Side-chain changes in a minibinder against a Bacteroidota RNA-binding protein

The starting design was an 82-residue minibinder built largely from strands and helix, and it had no reliably placed position on its target, an RNA-binding protein from Bacteroidota or possibly one domain of it. All structures and effects described here came from computation, and none was measured by experiment.

Target sequence: MRFQDERSIKDLINQLVDQNKLKPKLLEAQLIADWTRIVGEPIAKYTEKIQVHKGQLILHISSPALRNELSFQRKALADLINKELNCDFIEDVLVK

Starting design: SPRARRRALAIFLDPETGSLKAILLDPRGRVRLSDFPASRREQERLARRVRRRALRADDPVYQERMTINGRPYVVLALFPPQ

Each variant was made from the best design so far, the incumbent, and compared with it. Changes always refer to binder residues.

The first variant, L9F/A22G/L76Y/L78F, altered the first, second and fifth strands, where no contacts could yet be assigned. It was predicted to bind worse than the starting design, which remained the incumbent. Three leucines had become aromatic and an alanine had lost its methyl group, but the binder still had no dependable pose, so no contact explained the result.

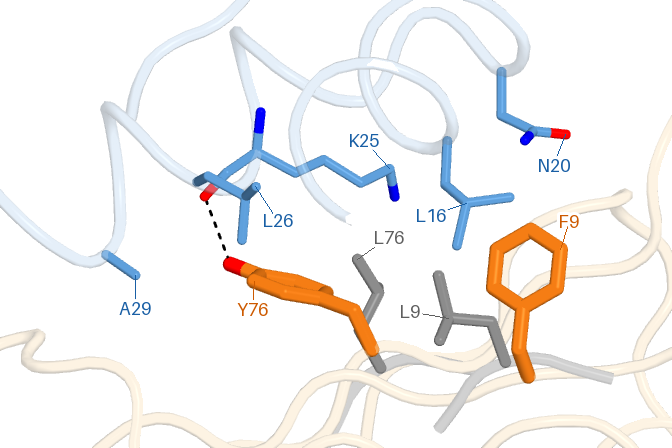
L76Y and L9F near target L16, N20, K25, L26 and A29, with the old binder laid onto the new pose, old side chains in gray, new ones in orange and target residues in blue. These views use one predicted model apiece and draw its polar contacts as dashes; the text goes by what most predictions agree on, which may be fewer bonds.

P15A/A47G changed a loop proline and an alanine in the first helix, neither with a known partner. The pair was expected to enhance affinity and was carried forward. The binder now took a defined position, with A15 lightly touching target A33 and D34 and G47 making no stable contact. Removing the proline ring may have let the loop settle against the target, although the two changes were not separated.

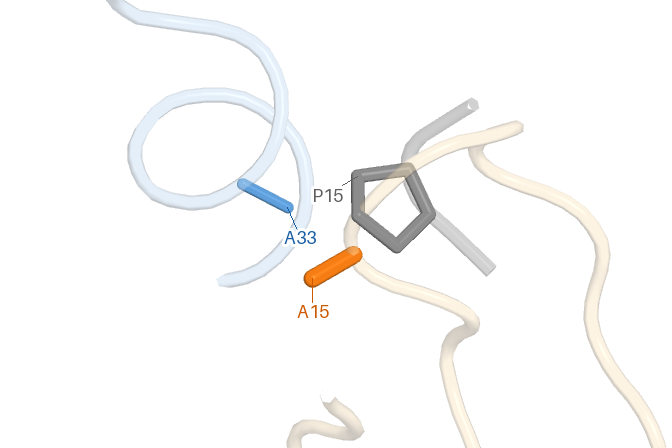
P15A beside target A33.

Q63I replaced a glutamine in the fourth strand that only grazed target K25. This variant was predicted to bind better and became the incumbent. I63 packed against target E28, while binder V74 gained contact with target I32 and A33, and binder A22 with target I9. Binder L33 lost its contact with target L12. Isoleucine suits a strand and can lie against the nonpolar stem of a glutamate, which probably helped seat the sheet on the target helix.

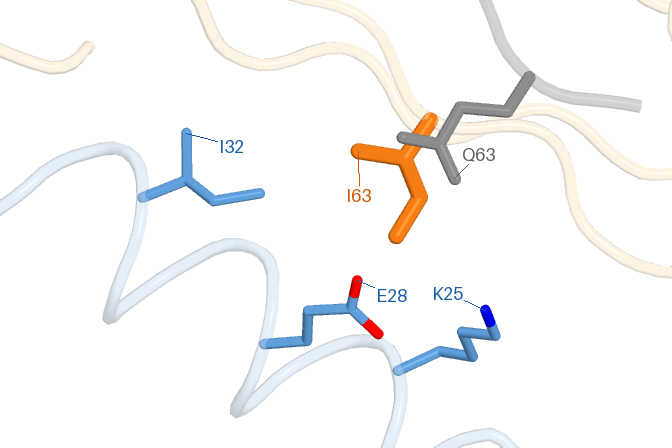
Q63I with target K25, E28 and I32.

A57E/P80L involved two loop residues: A57 had no lasting contact with the target, and P80 rested on target L16. Predicted affinity rose, and both changes were kept. E57 also made no stable contact, and L80 merely brushed target L12 and L16, so the new side chains offered little explanation. Elsewhere, binder I11, L20 and L33 picked up target I13, L26 and D5, respectively, and binder A22 left target I13. The benefit may have come from this wider adjustment.

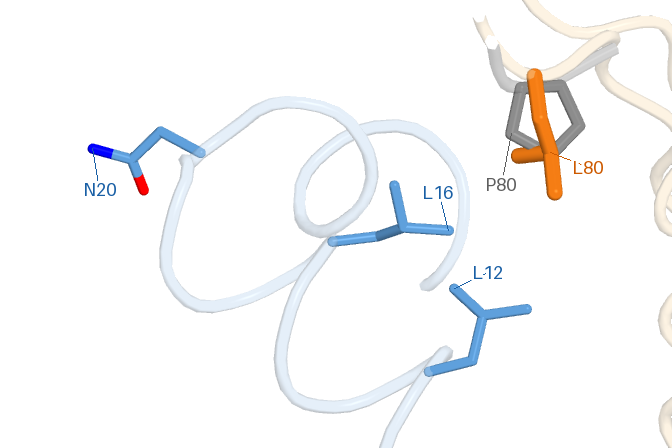
P80L with target L12, L16 and N20.

I68V/L78Q shortened a fourth-strand residue with no steady partner and put an amide in place of a fifth-strand leucine that lightly touched target L16 and L22. The variant was predicted to bind far worse and was discarded. Q78 skimmed the same leucines and V68 made no firm contact. Binder A15 lost target A33, and binder L33 exchanged target D5 for F3. A polar group beside two leucines was a plausible cost in this setting, but the valine could also have contributed.

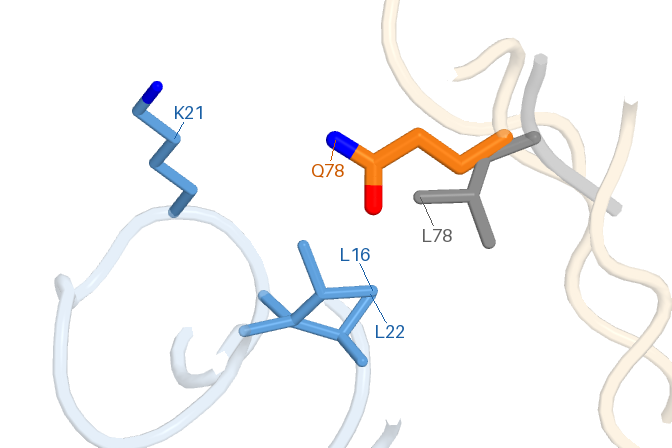
L78Q with target L16, K21 and L22.

L20R/L78Q paired the same glutamine with a change in the second strand, where L20 packed against target L26. A large reduction in affinity was predicted, and the incumbent stood. The binder shifted, leaving R20 in only glancing contact with target K10, N14 and L26, while Q78 lay against target L22. Binder L9, I11 and A15 lost their packing on target L12, I13 and A33, respectively, and binder K21 came close to the like charge of target K10. New contacts from binder I11 to target L26 and binder A22 to target I13 apparently did not compensate.

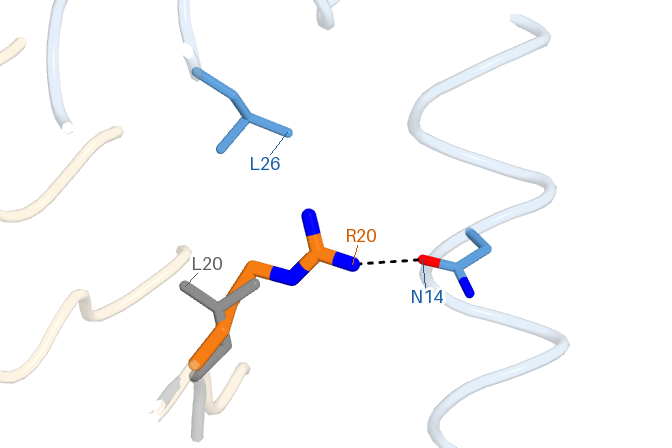
L20R with target N14 and L26.

L20R was then made alone, again replacing the leucine that lay on target L26. It too was predicted to bind much worse and was dropped. R20 still packed on that leucine and formed a backbone hydrogen bond to target K10. The pose moved, however, and binder L9, I11 and A22 traded away their contacts with target L12, I13 and I9, even as others formed. In this background the leucine seemed to hold the sheet in a more favorable position.

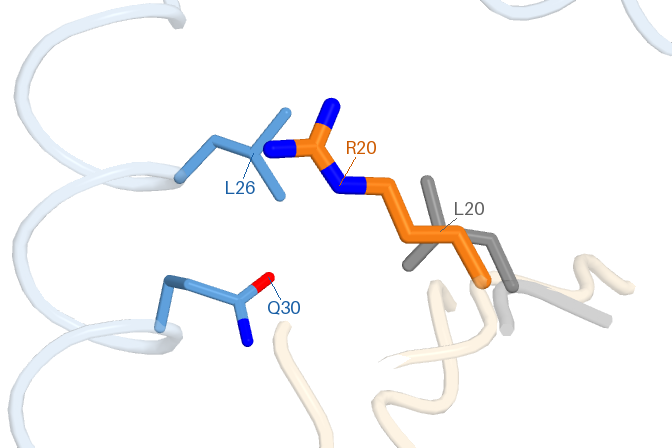
L20R with target L26 and Q30.

L13M/L78W changed a first-strand leucine packed against target A29 and Q30, together with the leucine at the edge of target L16 and L22. The pair was expected to reduce affinity greatly and was not kept. M13 retained the same partners and W78 packed more fully on both target leucines, while binder L20 lost target L26. The bulky ring or the flexible methionine may have disturbed the fit nearby. Fuller contact at one position had not improved the whole interface.

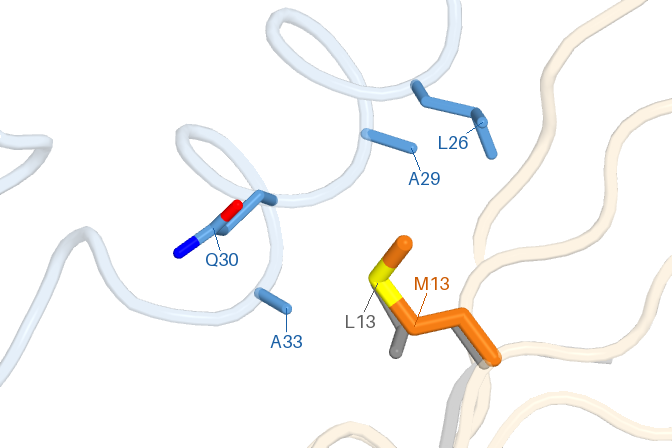
L13M with target L26, A29, Q30 and A33.

L78Q by itself removed the leucine that brushed target L16 and L22. Predicted binding was far worse, so the incumbent was unchanged. Q78 packed against target N20 and L22, and binder I63 lost contact with target K25. Binder D35 gained a salt bridge to target K10, but binder K21 also approached that lysine. The glutamine alone was therefore enough to cause a large loss in this background, perhaps by giving up a nonpolar contact without a sufficient return.

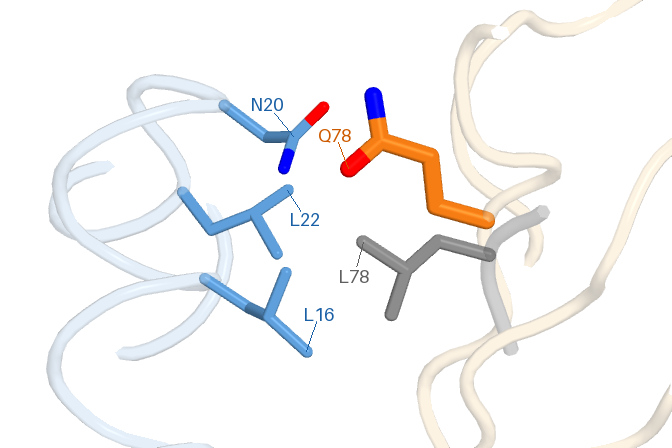
L78Q with target L16, N20 and L22.

A22E/V61L altered a second-strand alanine lying on target I9 and a loop valine lying on target K25. This variant was predicted to bind much worse and was set aside. It no longer had a credible pose. A charged glutamate would be poorly accommodated where a methyl group had met isoleucine, making A22E the likelier cause, though the longer leucine was never examined separately.

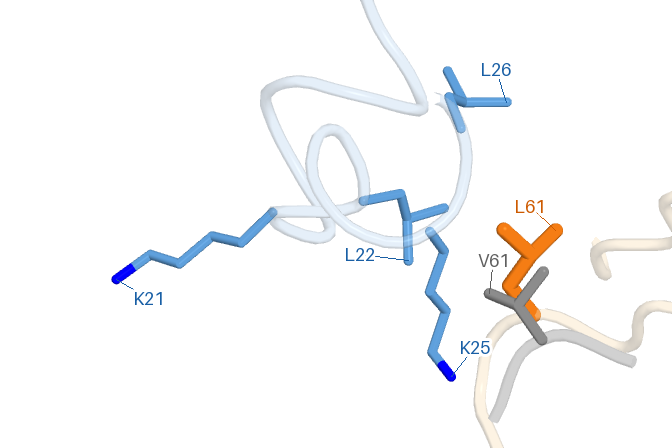
V61L with target K21, L22, K25 and L26.

L20A cut the side chain that packed on target L26 back to a methyl group. Affinity was expected to fall sharply, and the change was rejected. A20 no longer reached that leucine, the binder shifted, and binder L9, A22 and L33 lost target L12, I9 and D5, respectively. A backbone hydrogen bond to target K10 appeared, as it had with L20R alone, so that bond did not require arginine. Position 20 seemed to need a side chain long enough to cover target L26.

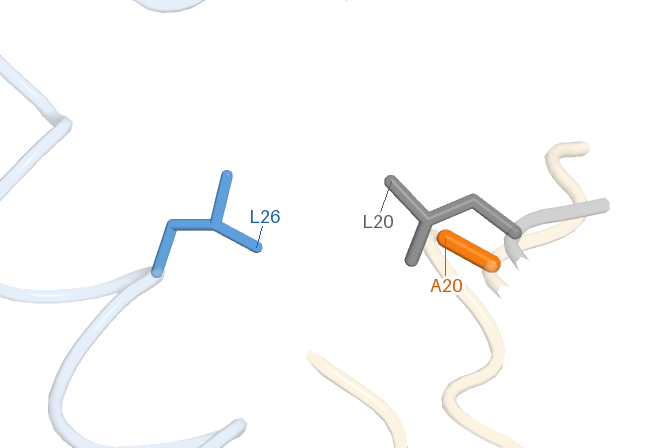
L20A beside target L26.

A8L/L13I/L20R/L78Q combined four changes. A8, in the first strand, had no stable target contact, L13 lay on target A29 and Q30, L20 lay on target L26, and L78 grazed target L16 and L22. The combination was predicted to bind better and became the new incumbent. In a shifted pose, binder I13 extended its packing to target A33. R20 packed on target L26, hydrogen-bonded to target Q30 and made the backbone bond to target K10. Binder G18 added a backbone hydrogen bond to target Q30, Q78 rested on target L22, and L8 found no steady partner.

Because L20R/L78Q had fared so poorly in prediction, the reversal depended on adding A8L/L13I, although the share of each was unknown. The branched isoleucine may have positioned the sheet so that arginine could use both its nonpolar stem and its polar tip. Changes that were costly in one background had become acceptable in another.

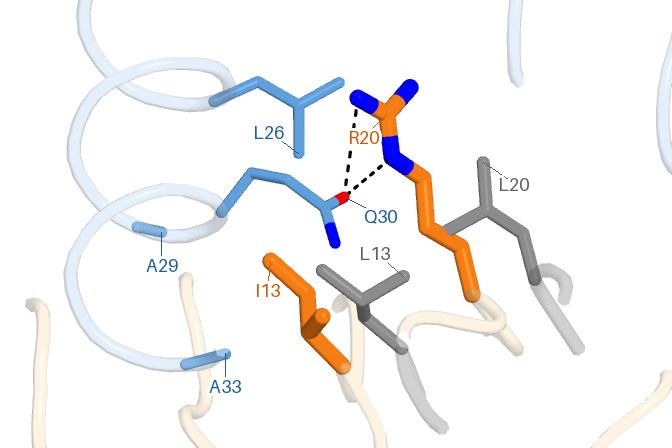
L13I and L20R with target L26, A29, Q30 and A33.

L33P/V74D changed a third-strand leucine packed on target I9 and L12 and a fifth-strand valine packed on target A29, I32 and A33. The variant was predicted to bind far worse and was abandoned. No reliable pose remained. Proline removes a backbone hydrogen-bond donor from a strand, and aspartate would bring a charge onto a nonpolar patch, so either could have been responsible.

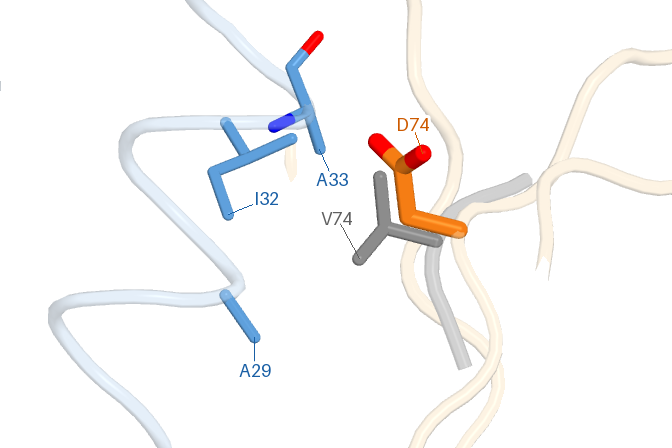
V74D with target A29, I32 and A33, the variant laid onto the earlier design's pose.

A15L/G18A enlarged the loop alanine resting on target A33 and the second-strand glycine whose backbone bonded to target Q30. These changes were expected to reduce affinity substantially and were not retained. L15 still met target A33, and binder L76 gained target L22, but A18 lost the hydrogen bond and only skimmed target Q30 and D34. Small residues probably allowed this part of the backbone to approach the helix closely.

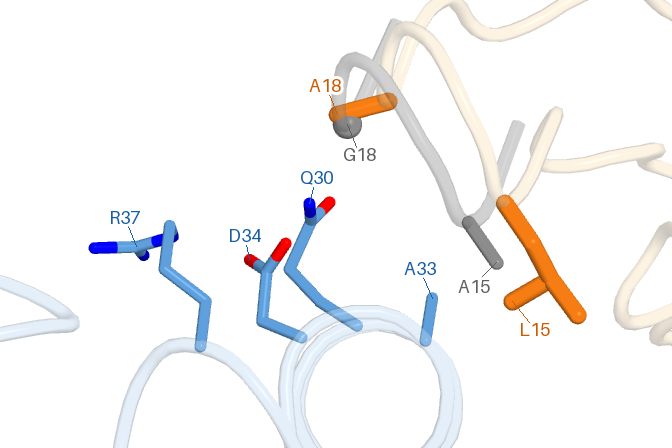
G18A and A15L with target Q30, A33, D34 and R37.

L33M replaced the leucine on target I9 and L12 with another nonpolar residue of similar size. Predicted affinity was essentially unchanged, and the incumbent kept its leucine. M33 packed against the same residues, suggesting that this patch needed hydrophobic cover more than a particular branching pattern.

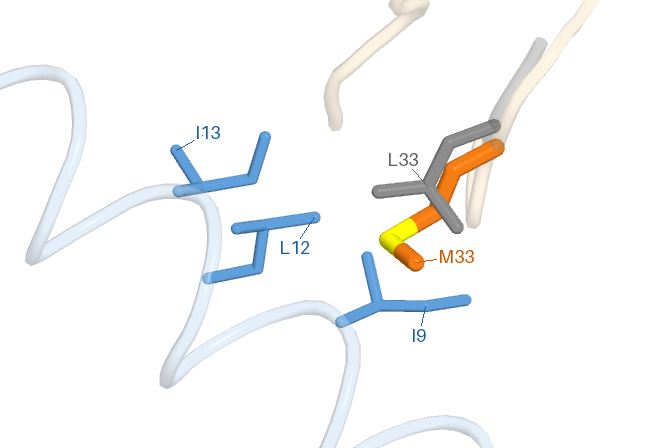
L33M with target I9, L12 and I13.

S34K/D35E changed a third-strand serine that brushed target I9 and a loop aspartate that packed on target I9 and formed a salt bridge with target K10. The pair was predicted to bind much worse and was discarded. K34 touched target I9 just as lightly, while E35 kept its packing there but lost the salt bridge and lay against the like-charged target E6. Binder R20 also lost its backbone bond to target K10. The extra methylene probably carried the acid from an attractive partner to a repulsive one, though a contribution from the lysine could not be excluded.

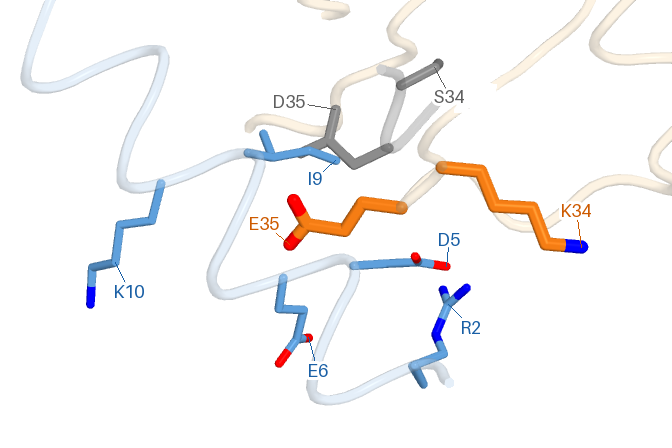
D35E and S34K with target R2, D5, E6, I9 and K10.

The best design overall was the one produced by A8L/L13I/L20R/L78Q, which also carried P15A, A47G, Q63I, A57E and P80L. It was predicted to bind far better than the starting design, with a confidently modelled interface.

Final design: SPRARRRLLAIFIDAETGSRKAILLDPRGRVRLSDFPASRREQERLGRRVRRRALREDDPVYIERMTINGRPYVVLAQFLPQ

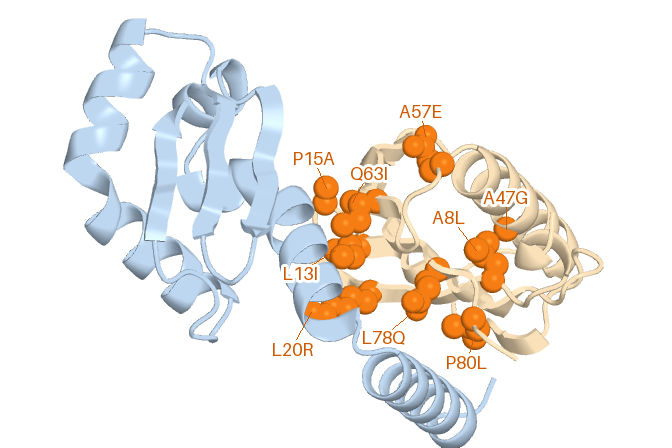
The final complex, with the target in pale blue, the binder in pale orange and side chains that differ from the start as orange spheres.

For this target, the predictions favored a largely nonpolar sheet laid across its helices. Binder I11, A22, L24 and L33 covered target I9, L12, I13 and L16, with methionine an equal alternative at position 33. Binder I13, I63 and V74, all branched at the beta carbon, covered the stretch from target E28 to A33. Binder V61, L76, Q78 and L80 met target L16, N20, L22, K25 and L26. Polar contacts came from the short acid D35 at target K10 and from G18 and R20 at target Q30. Position 20 favored a long side chain over target L26, but arginine there and glutamine at position 78 were accepted only together with A8L/L13I.

The predictions disfavored alanine at binder position 20. With less certainty, because the changes came in pairs, they also argued against acids at positions 22 and 74, proline at 33, larger residues at 15 and 18, tryptophan at 78, and a longer acid at 35 that could reach target E6.